Interviewer: The target is an RNase NYN domain-containing protein from Paracoccaceae, possibly one domain of a longer chain, and the binder is a nanobody of 120 residues. Residues are numbered straight along each chain, not by an antibody scheme.
Target sequence: MLCILVALLRRRKGTRPEADRKPWILVDGSNVMHWQDSTPQLAAVQRVVDDLKARGFAPGVVFDANAGWKLSGKYLKESDFARMLALPQDQLLVVPKGTQADPWLLATARDFKARVVTNDRFRDWVADYPEISVPGFLIRGEIREGKVWLKTPDLAPDPETTKAVTA
Starting binder sequence: QVQLQESGGGLVQAGGSLRLSCAASGSILSLFYVGWYRQAPGKQRELLASILNDGTTSYADSVKDRFTISRDNAKNTVYLQINSLKPEDTAVYYCNSIPRPRLARGSDYWGQGTQVTVSS

A model of the two together, with the target as the first chain:
């Protein structure tokens, strides 16, 4: 009786087999878009997103309000970036115009329990977000000859999330 | 779905103060972002202040020293304290929210607004 009830409660809460859940990782889109040739390119973000998906993560990409302007000469919404990056719209966040982008990214990472791919150090935010100083929270990287190189060799999902790195 | 309802507006003399409230129908802890905006007739909606789910606040330069945003999670409410009011602060004041990432679409949740009128 109790085991059956617990199973029903887990089903009702939308808990799924681990194979259906991918851990979040956040991408600082406004930083990563500059990783290739030091010019704003959505292709740089796409390469990092593809690399993280291949590692078994669900990438969430955060852009500041001006990213679309820097990339294409017009303001872009989550739906625009979702189409361009071939991601579900609920994996995109464009920070509202007039707000500070760094706390939006850092608060989102805290809420998602996710690490952040970026070369930004967020020095001004360490007091509010001490996780910045935890090794492995900020995932640094670069793009060389169109290939993504992340500087955290242990970047991988929990083994129970079914995405074997060795495959 | 979250519904937002503003209150606390009204007529006030220049130099006065009001406290605006934004009440959420769902748990405000499920809201990642709450922003207070205003819109005067014929003007674009202007962001005044915002607060994130962890309490981090931001303010427009035009109101930084006069307005204070806060949240009370137990009451499911975000407040905007508006001090030293001037006739040019006359507008409809709106709260806006972006929910947790599952709903981080281009769609925001908006309240219906509360009128603030500042007499000279």
């Amino acid at each position: 009786m109790l085991c059956i009830l617990v199973a029903l409660l887990r089903r009702r809460k939308g808990t799924r087999p681990e194979a259906d859940r991918k851990p979040w990782i956040l991408v600082d889109g406004s930083n990563v878009m500059h990783w290739q040739d030091s010019t704003p390119q959505l292709a740089a973000v796409q390469r990092v997103v593809d690399d993280l998906k291949a590692r078994g993560f669900a990438p969430g990409v955060v852009f500041d309000a001006n990213a679309g302007w820097k990339l294409s000469g017009k303001y872009l919404k989550e739906s625009d970036f979702a189409r361009m990056l071939a991601l579900p719209q609920d994996q995109l966040l464009v920070v509202p115009k007039g707000t500070q982008a760094d706390p939006w990214l850092l608060a989102t990472a805290r809420d998602f329990k996710a690490r952040v791919v970026t070369n930004d150090r967020f020095r001004d935010w360490v007091a509010d977000y001490p996780e910045i100083s935890v090794p492995g929270f900020l995932i640094r990287g670069e793009i060389r000859e169109g290939k993504v190189w992340l500087k955290t060799p242990d970047l991988a999902p929990d083994p129970e999330t079914t995405k074997a790195v060795t495959a | 779905q979250v519904q937002l309802q503003e209150s606390g507006g009204g007529l006030v003399q220049a130099g006065g103060s009001l406290r605006l409230s934004c009440a959420a129908s769902g748990s405000i802890l499920s809201l990642f972002y709450v922003g207070w905006y205003r819109q005067a007739p014929g003007k674009q909606r202007e962001l005044l202040a915002s607060i994130l789910n962890d309490g981090t606040t931001s303010y427009a330069d035009s109101v930084k020293d006069r307005f204070t945003i806060s949240r009370d999670n137990a009451k499911n409410t975000v407040y905007l304290q508006i001090n030293s009011l001037k006739p040019e602060d006359t507008a409809v004041y709106y709260c806006n929210s972006i929910p947790r990432p599952r709903l981080a679409r281009g769609s925001d949740y908006w309240g219906q607004g509360t009128q603030v009128t500042v007499s000279s």
How does the starting design sit?

Designer: Everything said here about poses and binding is inferred by computation, not observed in an experiment. In the modelled pose, the binder's three loops gather around a helical patch of the target centred on Trp104. From CDR1, the binder's Phe32 and Tyr33 rest against that tryptophan. From CDR2, Leu52 lies against the target's Pro103 and Trp104, Asn53 hydrogen-bonds to Asp111, Asp54 pairs with Arg110 and Tyr129, and Thr56 reaches Trp125 and Tyr129. From CDR3, Ile98 touches Trp104 and Arg100 forms a salt bridge with Asp111. Leu103, further along CDR3, has no lasting contact.

Interviewer: The first variant has two swaps: methionine in place of Asp54 in CDR2, and phenylalanine in place of Leu103 in CDR3. What happens?

Designer: Predicted affinity rises, and both swaps are carried forward. Asp54 gives up its salt bridge with the target's Arg110 and its hydrogen bond to Tyr129; Met54 lies against Ala107 and Arg110 instead. Phe103 gains far more, settling among the target's Trp24, Leu26, Gly60, Val62, Leu92, Leu93 and Phe112. A large aromatic ring probably suits that greasy pocket, though the pair is only tested together.

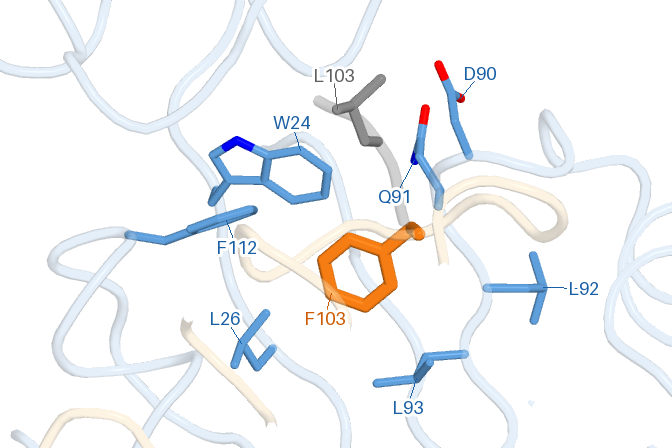
Phenylalanine in place of Leu103, with the old side chain in gray, the new one in orange and target residues including Trp24, Leu26, Leu93 and Phe112 in blue. Each close-up shows one of several predicted models, with close polar atoms joined by dashes; the text follows the consensus of the predictions, so the two can differ.

Interviewer: The next variant puts isoleucine in place of Leu52 and aspartate in place of Met54, both in CDR2. How does it do?

Designer: Computed binding goes down sharply, so the current lead stays. Leu52 had been against the target's Pro103 and Trp104, and Met54 against Ala107 and Arg110. The variant yields no pose firm enough to read new contacts from, so the contacts can't explain the drop. Aspartate also sits at position 54 in the starting design, where it pairs with Arg110, so its charge alone is not an obvious culprit.

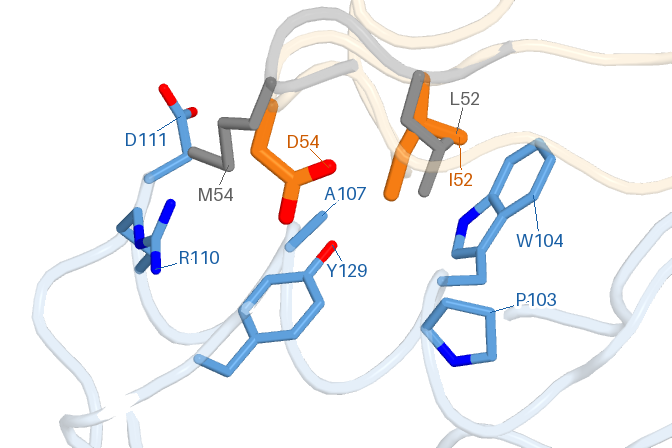
Isoleucine in place of Leu52 and aspartate in place of Met54, laid onto the earlier pose, with the target's Pro103, Trp104, Arg110 and Tyr129.

Interviewer: Now a single swap in CDR3: isoleucine in place of Arg102.

Designer: This one is predicted to improve binding by a large margin, and it becomes the current lead. Arg102 only grazes the target's Leu93, while Ile102 nestles against Gly60, Gln91, Leu92 and Leu93. The pose shifts too: the binder's Arg100 now lies along Phe112, Pro101 moves from Asp111 to Trp104, and the backbone of Ala104 hydrogen-bonds to Asp90. The likely reason is that a greasy side chain suits this leucine-lined strand better than a charged one.

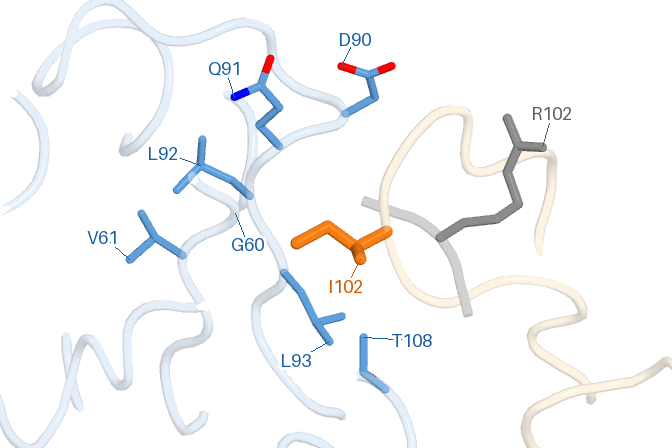
Isoleucine in place of Arg102, near the target's Gly60, Gln91, Leu92 and Leu93.

Interviewer: What about serine in place of Asn53 in CDR2, together with methionine in place of Ile98 in CDR3?

Designer: Predicted affinity falls steeply, and neither swap is kept. Asn53 hydrogen-bonds to the target's Asp111; Ser53 finds no lasting partner, perhaps because it is shorter. Met98 still lies against Trp104, as Ile98 did. Elsewhere, the binder's Ile102 loses Gly60, Leu92 and Leu93. The lost hydrogen bond is a plausible contributor, but the two swaps can't be separated.

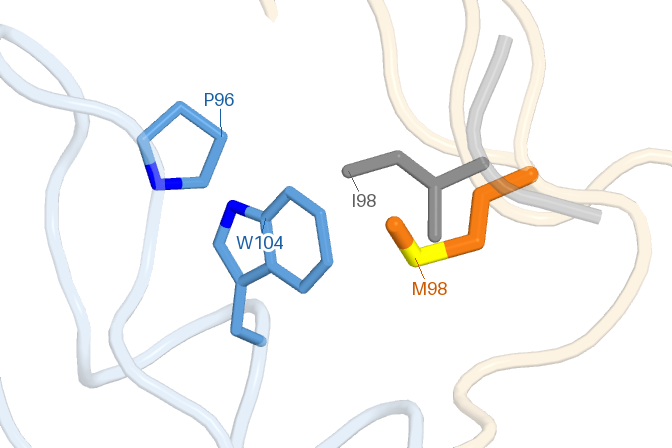
Methionine in place of Ile98, beside the target's Pro96 and Trp104.

Interviewer: Histidine then replaces two neighbours in CDR3, Phe103 and Ala104. Does the site accept them?

Designer: It is predicted to impair binding badly, and the current lead is unchanged. Phe103 fills the space between the target's Trp24, Leu26, Gly60, Gln91 and Phe112, and its backbone bonds with that of Asp90. His103 makes only fleeting contact with Trp24, Asp90 and Phe112. His104 is just as loosely placed, and the backbone hydrogen bond from position 104 to Asp90 disappears. Histidine is more polar than phenylalanine, which may suit the pocket poorly, but this variant doesn't show which histidine does the harm.

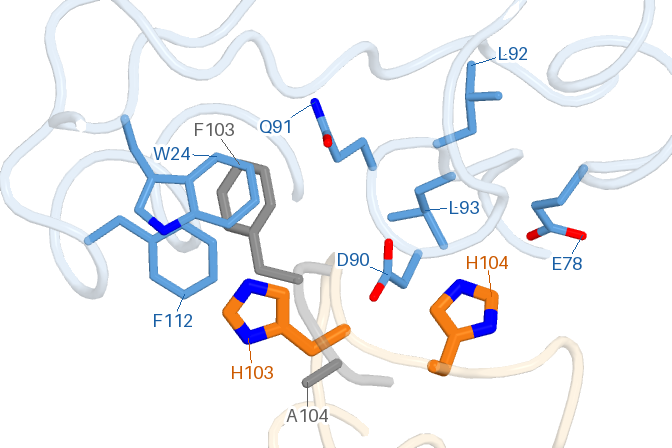
Histidine in place of both Phe103 and Ala104, near the target's Trp24, Glu78, Asp90 and Phe112.

Interviewer: The next variant pairs valine in place of Phe32 in CDR1 with tyrosine in place of Pro101 in CDR3.

Designer: Computed binding drops a long way, and both swaps are set aside. In the lead, Phe32 covers the target's Trp104, Ala107 and Thr108, and Pro101 sits close by on Trp104 and Thr108. No reliable pose emerges for the variant. One side chain shrinks while its neighbour grows, so a spoiled fit is a reasonable guess, but no more than that.

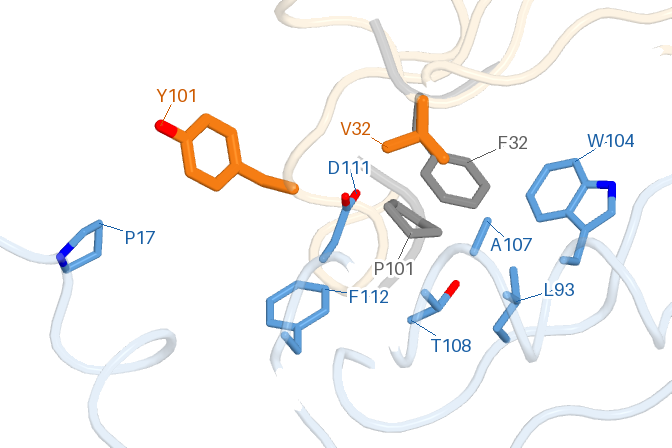
Valine in place of Phe32 and tyrosine in place of Pro101, laid onto the earlier pose, with the target's Trp104, Ala107, Thr108 and Phe112.

Interviewer: Glycine in place of Tyr33 in CDR1, with isoleucine in place of Leu52 in CDR2?

Designer: Predicted affinity falls heavily; the lead holds. Both original residues touch the target's Trp104, and Leu52 also touches Pro103. Glycine has no side chain to offer that tryptophan, which probably hurts. Isoleucine at 52 is again part of a losing pair, but again it has company, and the new pose is too uncertain to interpret.

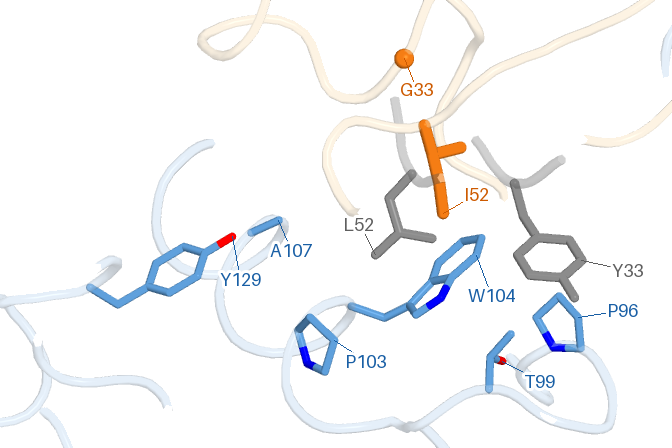
Glycine in place of Tyr33 and isoleucine in place of Leu52, near the target's Thr99, Pro103 and Trp104.

Interviewer: Back to CDR3, with aspartate alone in place of Phe103.

Designer: The swap is predicted to impair binding severely, and it is dropped. Because it stands alone, the blame is clear. Phe103's contacts with the target's Trp24, Leu26, Gly60, Gln91 and Phe112 all vanish, leaving Asp103 with a weak touch on Asp90. The binder's Arg100 and Pro101 also lose their places on Phe112 and Trp104. A small, negatively charged group likely fits badly in a greasy pocket, and worse beside another acid.

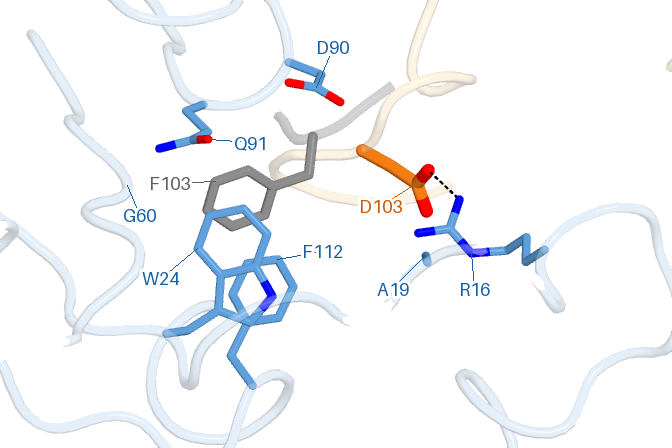
Aspartate in place of Phe103, near the target's Trp24, Gly60, Asp90 and Phe112.

Interviewer: Position 103 comes up again, this time with tyrosine in place of Phe103, plus asparagine in place of Leu52 in CDR2.

Designer: Computed binding goes down by a wide margin, so the lead remains. The variant has no dependable pose, and its contacts can't be compared with the old ones. Tyrosine keeps the ring but adds a hydroxyl, and asparagine puts a polar group where Leu52 meets the target's Pro103 and Trp104. Either could be costly in greasy surroundings; the prediction doesn't say which.

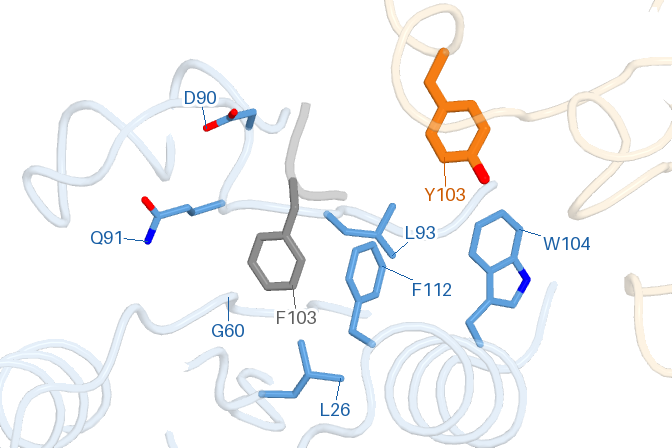
Tyrosine in place of Phe103, laid onto the earlier pose, with the target's Leu26, Gly60, Asp90 and Phe112.

Interviewer: Next, aspartate in place of Tyr33 in CDR1 and glutamine in place of Met54 in CDR2.

Designer: There is a large fall in predicted affinity, and nothing is carried forward. Tyr33 rests on the target's Trp104, and Met54 lies along Arg110. The replacements have no clear placement. Aspartate trades an aromatic ring for a small charged group, which is the likelier problem, though glutamine isn't tested apart from it.

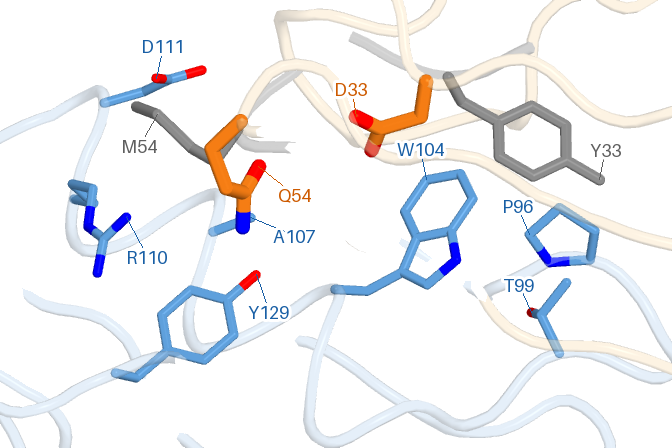
Aspartate in place of Tyr33 and glutamine in place of Met54, laid onto the earlier pose, with the target's Trp104, Arg110 and Tyr129.

Interviewer: Then a very small change in CDR1: tyrosine in place of Phe32, on its own.

Designer: Small as it is, it is predicted to impair binding greatly, and the lead keeps its phenylalanine. Phe32 sits on the target's Trp104, Ala107 and Thr108. Tyrosine differs only by a hydroxyl, so that group is presumably unwelcome there, but the model places the variant too vaguely to show why.

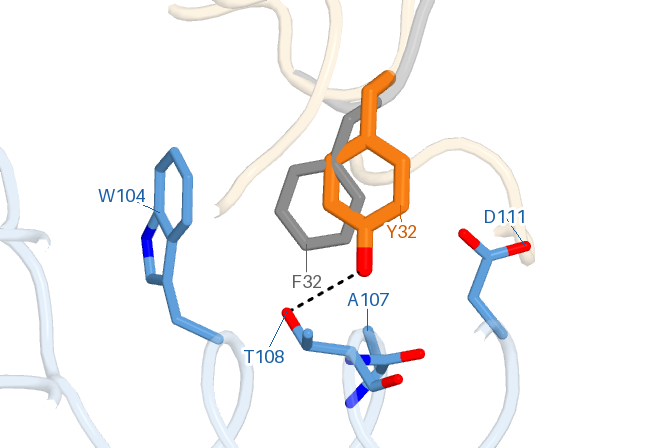
Tyrosine in place of Phe32, near the target's Trp104, Ala107, Thr108 and Asp111.

Interviewer: How about valine in place of Leu52 in CDR2, with tyrosine in place of Arg100 in CDR3?

Designer: Computed binding falls far below the lead, which stays as it is. In the lead, Arg100 forms a salt bridge with the target's Asp20 and lies along Phe112, while Leu52 covers Pro103 and Trp104. Tyrosine can't supply the positive charge, and valine is shorter than leucine. Both losses could matter, but no firm pose is available to weigh them.

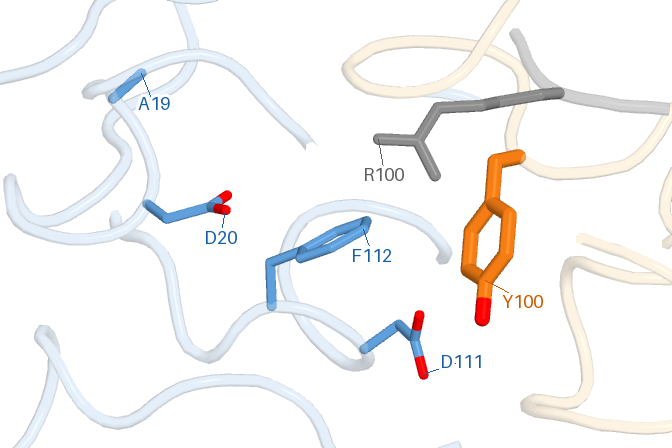
Tyrosine in place of Arg100, near the target's Asp20, Asp111 and Phe112.

Interviewer: Asparagine in place of Pro101 and methionine in place of Ile102, side by side in CDR3?

Designer: Predicted affinity drops drastically, and the pair is rejected. Asn101 leaves the target's Trp104 and Thr108 for a slight touch on Phe112. Met102 holds on to none of Ile102's contacts with Gly60, Gln91, Leu92 and Leu93. The pose shifts, and the binder's Arg100 gains a salt bridge with Asp111. That new bridge evidently doesn't make up for the lost greasy contacts in the prediction.

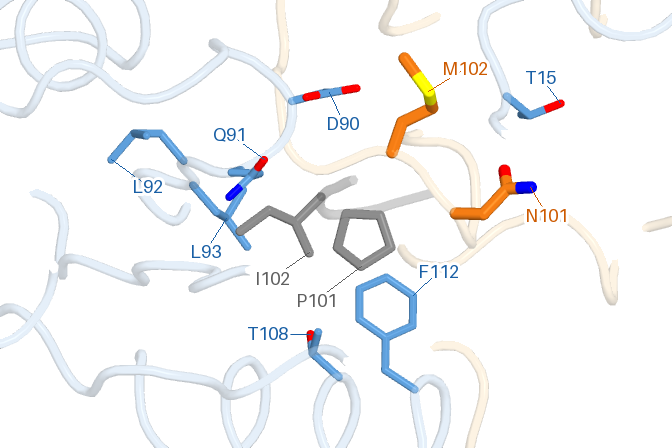
Asparagine in place of Pro101 and methionine in place of Ile102, near the target's Gln91, Leu92, Leu93 and Phe112.

Interviewer: The next one joins methionine in place of Phe32 in CDR1 to proline in place of Ile102 in CDR3.

Designer: This variant is predicted to impair binding strongly, leaving the lead in place. Met32 keeps the target's Trp104 but loses Ala107 and Thr108. Pro102 gives up the strand residues around Leu92 and Leu93 for a faint touch on Phe112, and the backbone of the binder's Ala104 lets go of Asp90. Arg100 again picks up Asp111, without rescuing the result. Proline is a smaller, stiffer residue that may not reach the strand as isoleucine does.

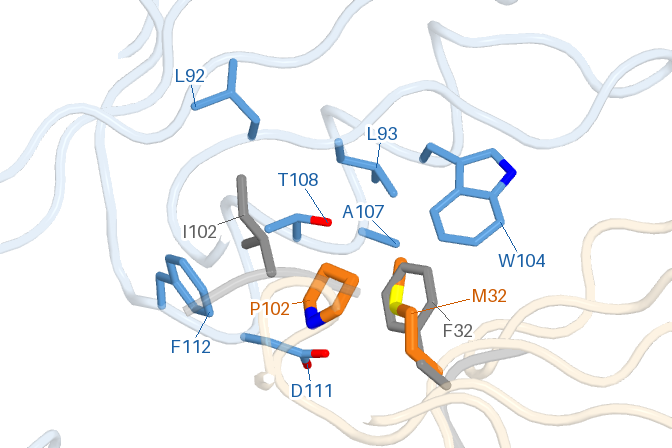
Methionine in place of Phe32 and proline in place of Ile102, near the target's Leu92, Leu93, Trp104 and Phe112.

Interviewer: Phenylalanine in place of Tyr33 in CDR1, and lysine in place of Leu52 in CDR2?

Designer: Computed binding goes down a great deal, and neither is adopted. The pose is too unsure to give new contacts. Phe33 loses only a hydroxyl, whereas Lys52 brings a charge to the spot where leucine meets the target's Pro103 and Trp104. Lysine looks the more likely offender, but that is inference from chemistry alone.

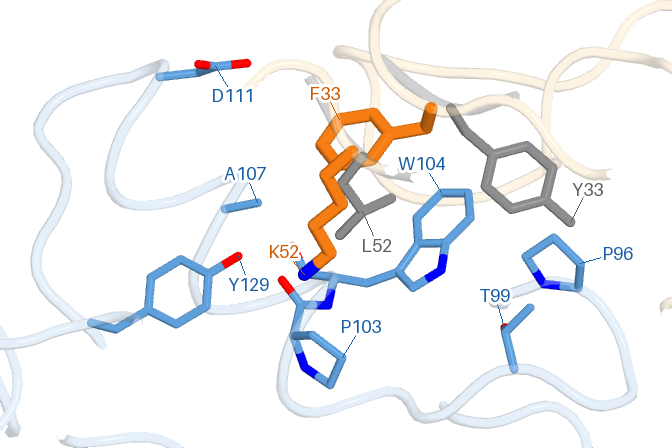
Phenylalanine in place of Tyr33 and lysine in place of Leu52, laid onto the earlier pose, with the target's Thr99, Pro103 and Trp104.

Interviewer: Now threonine in place of Met54 in CDR2, along with arginine in place of Ala104 in CDR3.

Designer: Predicted affinity rises, and the variant becomes the current lead. Met54 touches only the target's Arg110. Thr54 reaches Ala107, Arg110 and Tyr129, and hydrogen-bonds to Tyr129. Arg104 keeps the same backbone hydrogen bond to Asp90, with no clear contact from its side chain. The binder's Pro101 and Ile102 also come to rest on Phe112. Threonine's mix of a small greasy face and a hydroxyl probably helps, but arginine's share is unknown.

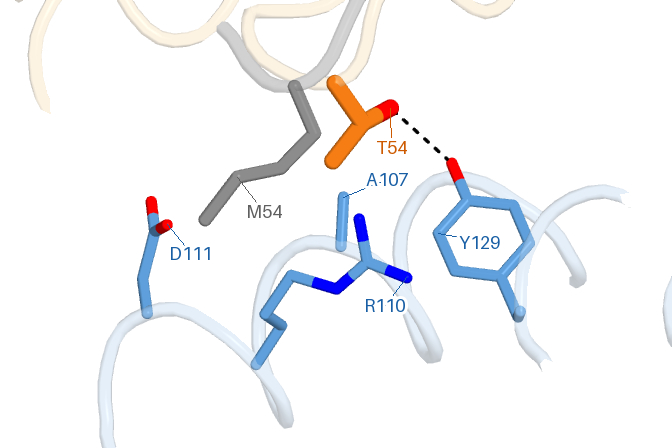
Threonine in place of Met54, near the target's Ala107, Arg110 and Tyr129.

Interviewer: Phenylalanine alone in place of Pro101 in CDR3?

Designer: It is predicted to impair binding by a large amount, so the proline stays. Pro101 touches the target's Trp104, Thr108 and Phe112; Phe101 holds no lasting contact at all. Its neighbours are disturbed too, with the binder's Ile102 losing Gly60 and Gln91, and Arg100 swinging from Phe112 to a salt bridge with Asp111. The ring is probably too bulky for this tight spot.

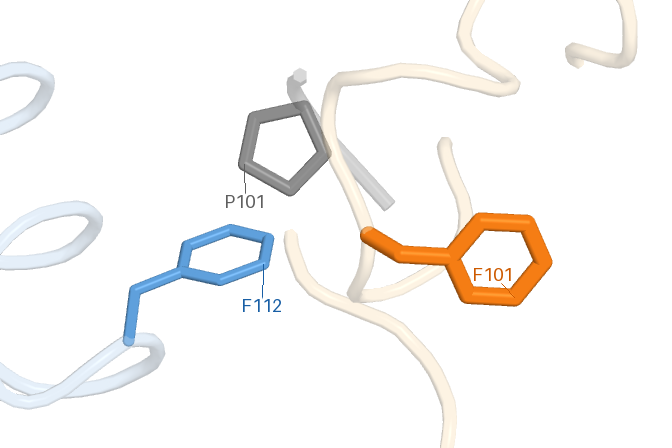
Phenylalanine in place of Pro101, with the target's Phe112.

Interviewer: And arginine in place of Tyr33 in CDR1, with valine in place of Thr54 in CDR2?

Designer: Predicted affinity falls steeply, and the lead is kept. Valine is close to threonine in size but can't form the hydrogen bond to the target's Tyr129, and arginine replaces the ring on Trp104 with a long charged chain. Both changes look unfavourable, though no settled pose confirms it.

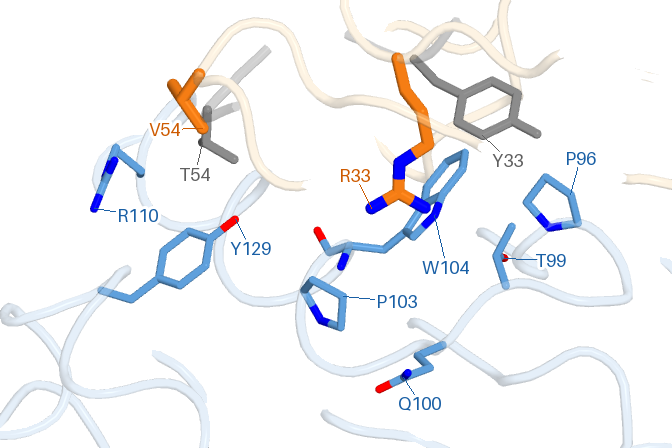
Arginine in place of Tyr33 and valine in place of Thr54, laid onto the earlier pose, with the target's Trp104, Arg110 and Tyr129.

Interviewer: So which design is the overall best?

Designer: It is the lead with threonine at 54, isoleucine at 102, phenylalanine at 103 and arginine at 104. Its predicted affinity is far above the starting design's, and its modelled interface is well defined, including a salt bridge from the binder's Arg105 to the target's Glu78.
Final binder sequence: QVQLQESGGGLVQAGGSLRLSCAASGSILSLFYVGWYRQAPGKQRELLASILNTGTTSYADSVKDRFTISRDNAKNTVYLQINSLKPEDTAVYYCNSIPRPIFRRGSDYWGQGTQVTVSS

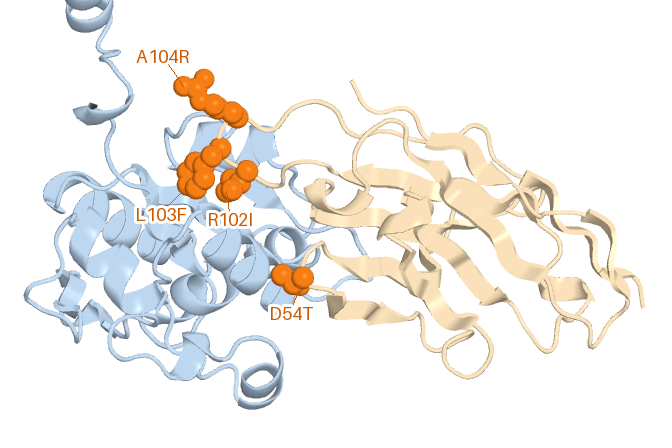
The whole final complex, with the target in pale blue, the binder in pale orange and the side chains that differ from the start as orange spheres.

Interviewer: What does this target want from a binder?

Designer: The predictions favor greasy side chains at the heart of the contact. In CDR3, position 103 wants a phenylalanine in the pocket formed by the target's Trp24, Leu26, Gly60 and Phe112. Aspartate fails there by itself, and histidine and tyrosine fail in company. Position 102 wants isoleucine against Leu92 and Leu93; replacing arginine with it is the clearest single gain. Position 101 favors compact proline over phenylalanine, and tyrosine and asparagine also sit in losing pairs.

Around the target's Trp104, the predictions favor keeping Phe32, where even an added hydroxyl is costly. Tyr33 and Leu52 look equally worth keeping, but every swap at those two positions comes with another, so that advice is less certain. The same doubt covers Asn53, which hydrogen-bonds to Asp111, and Ile98 and Arg100.

Position 54 is more adjustable: methionine and then threonine each arrive in an improved pair, and threonine can hydrogen-bond to Tyr129. Arginine at 104 is tolerated, with its own benefit unproven.

What to avoid is polar or charged groups in the greasy pocket, and bulk at position 101. Nor should a new salt bridge be trusted by itself: Arg100 gains one with Asp111 in several variants whose predicted affinity still falls sharply.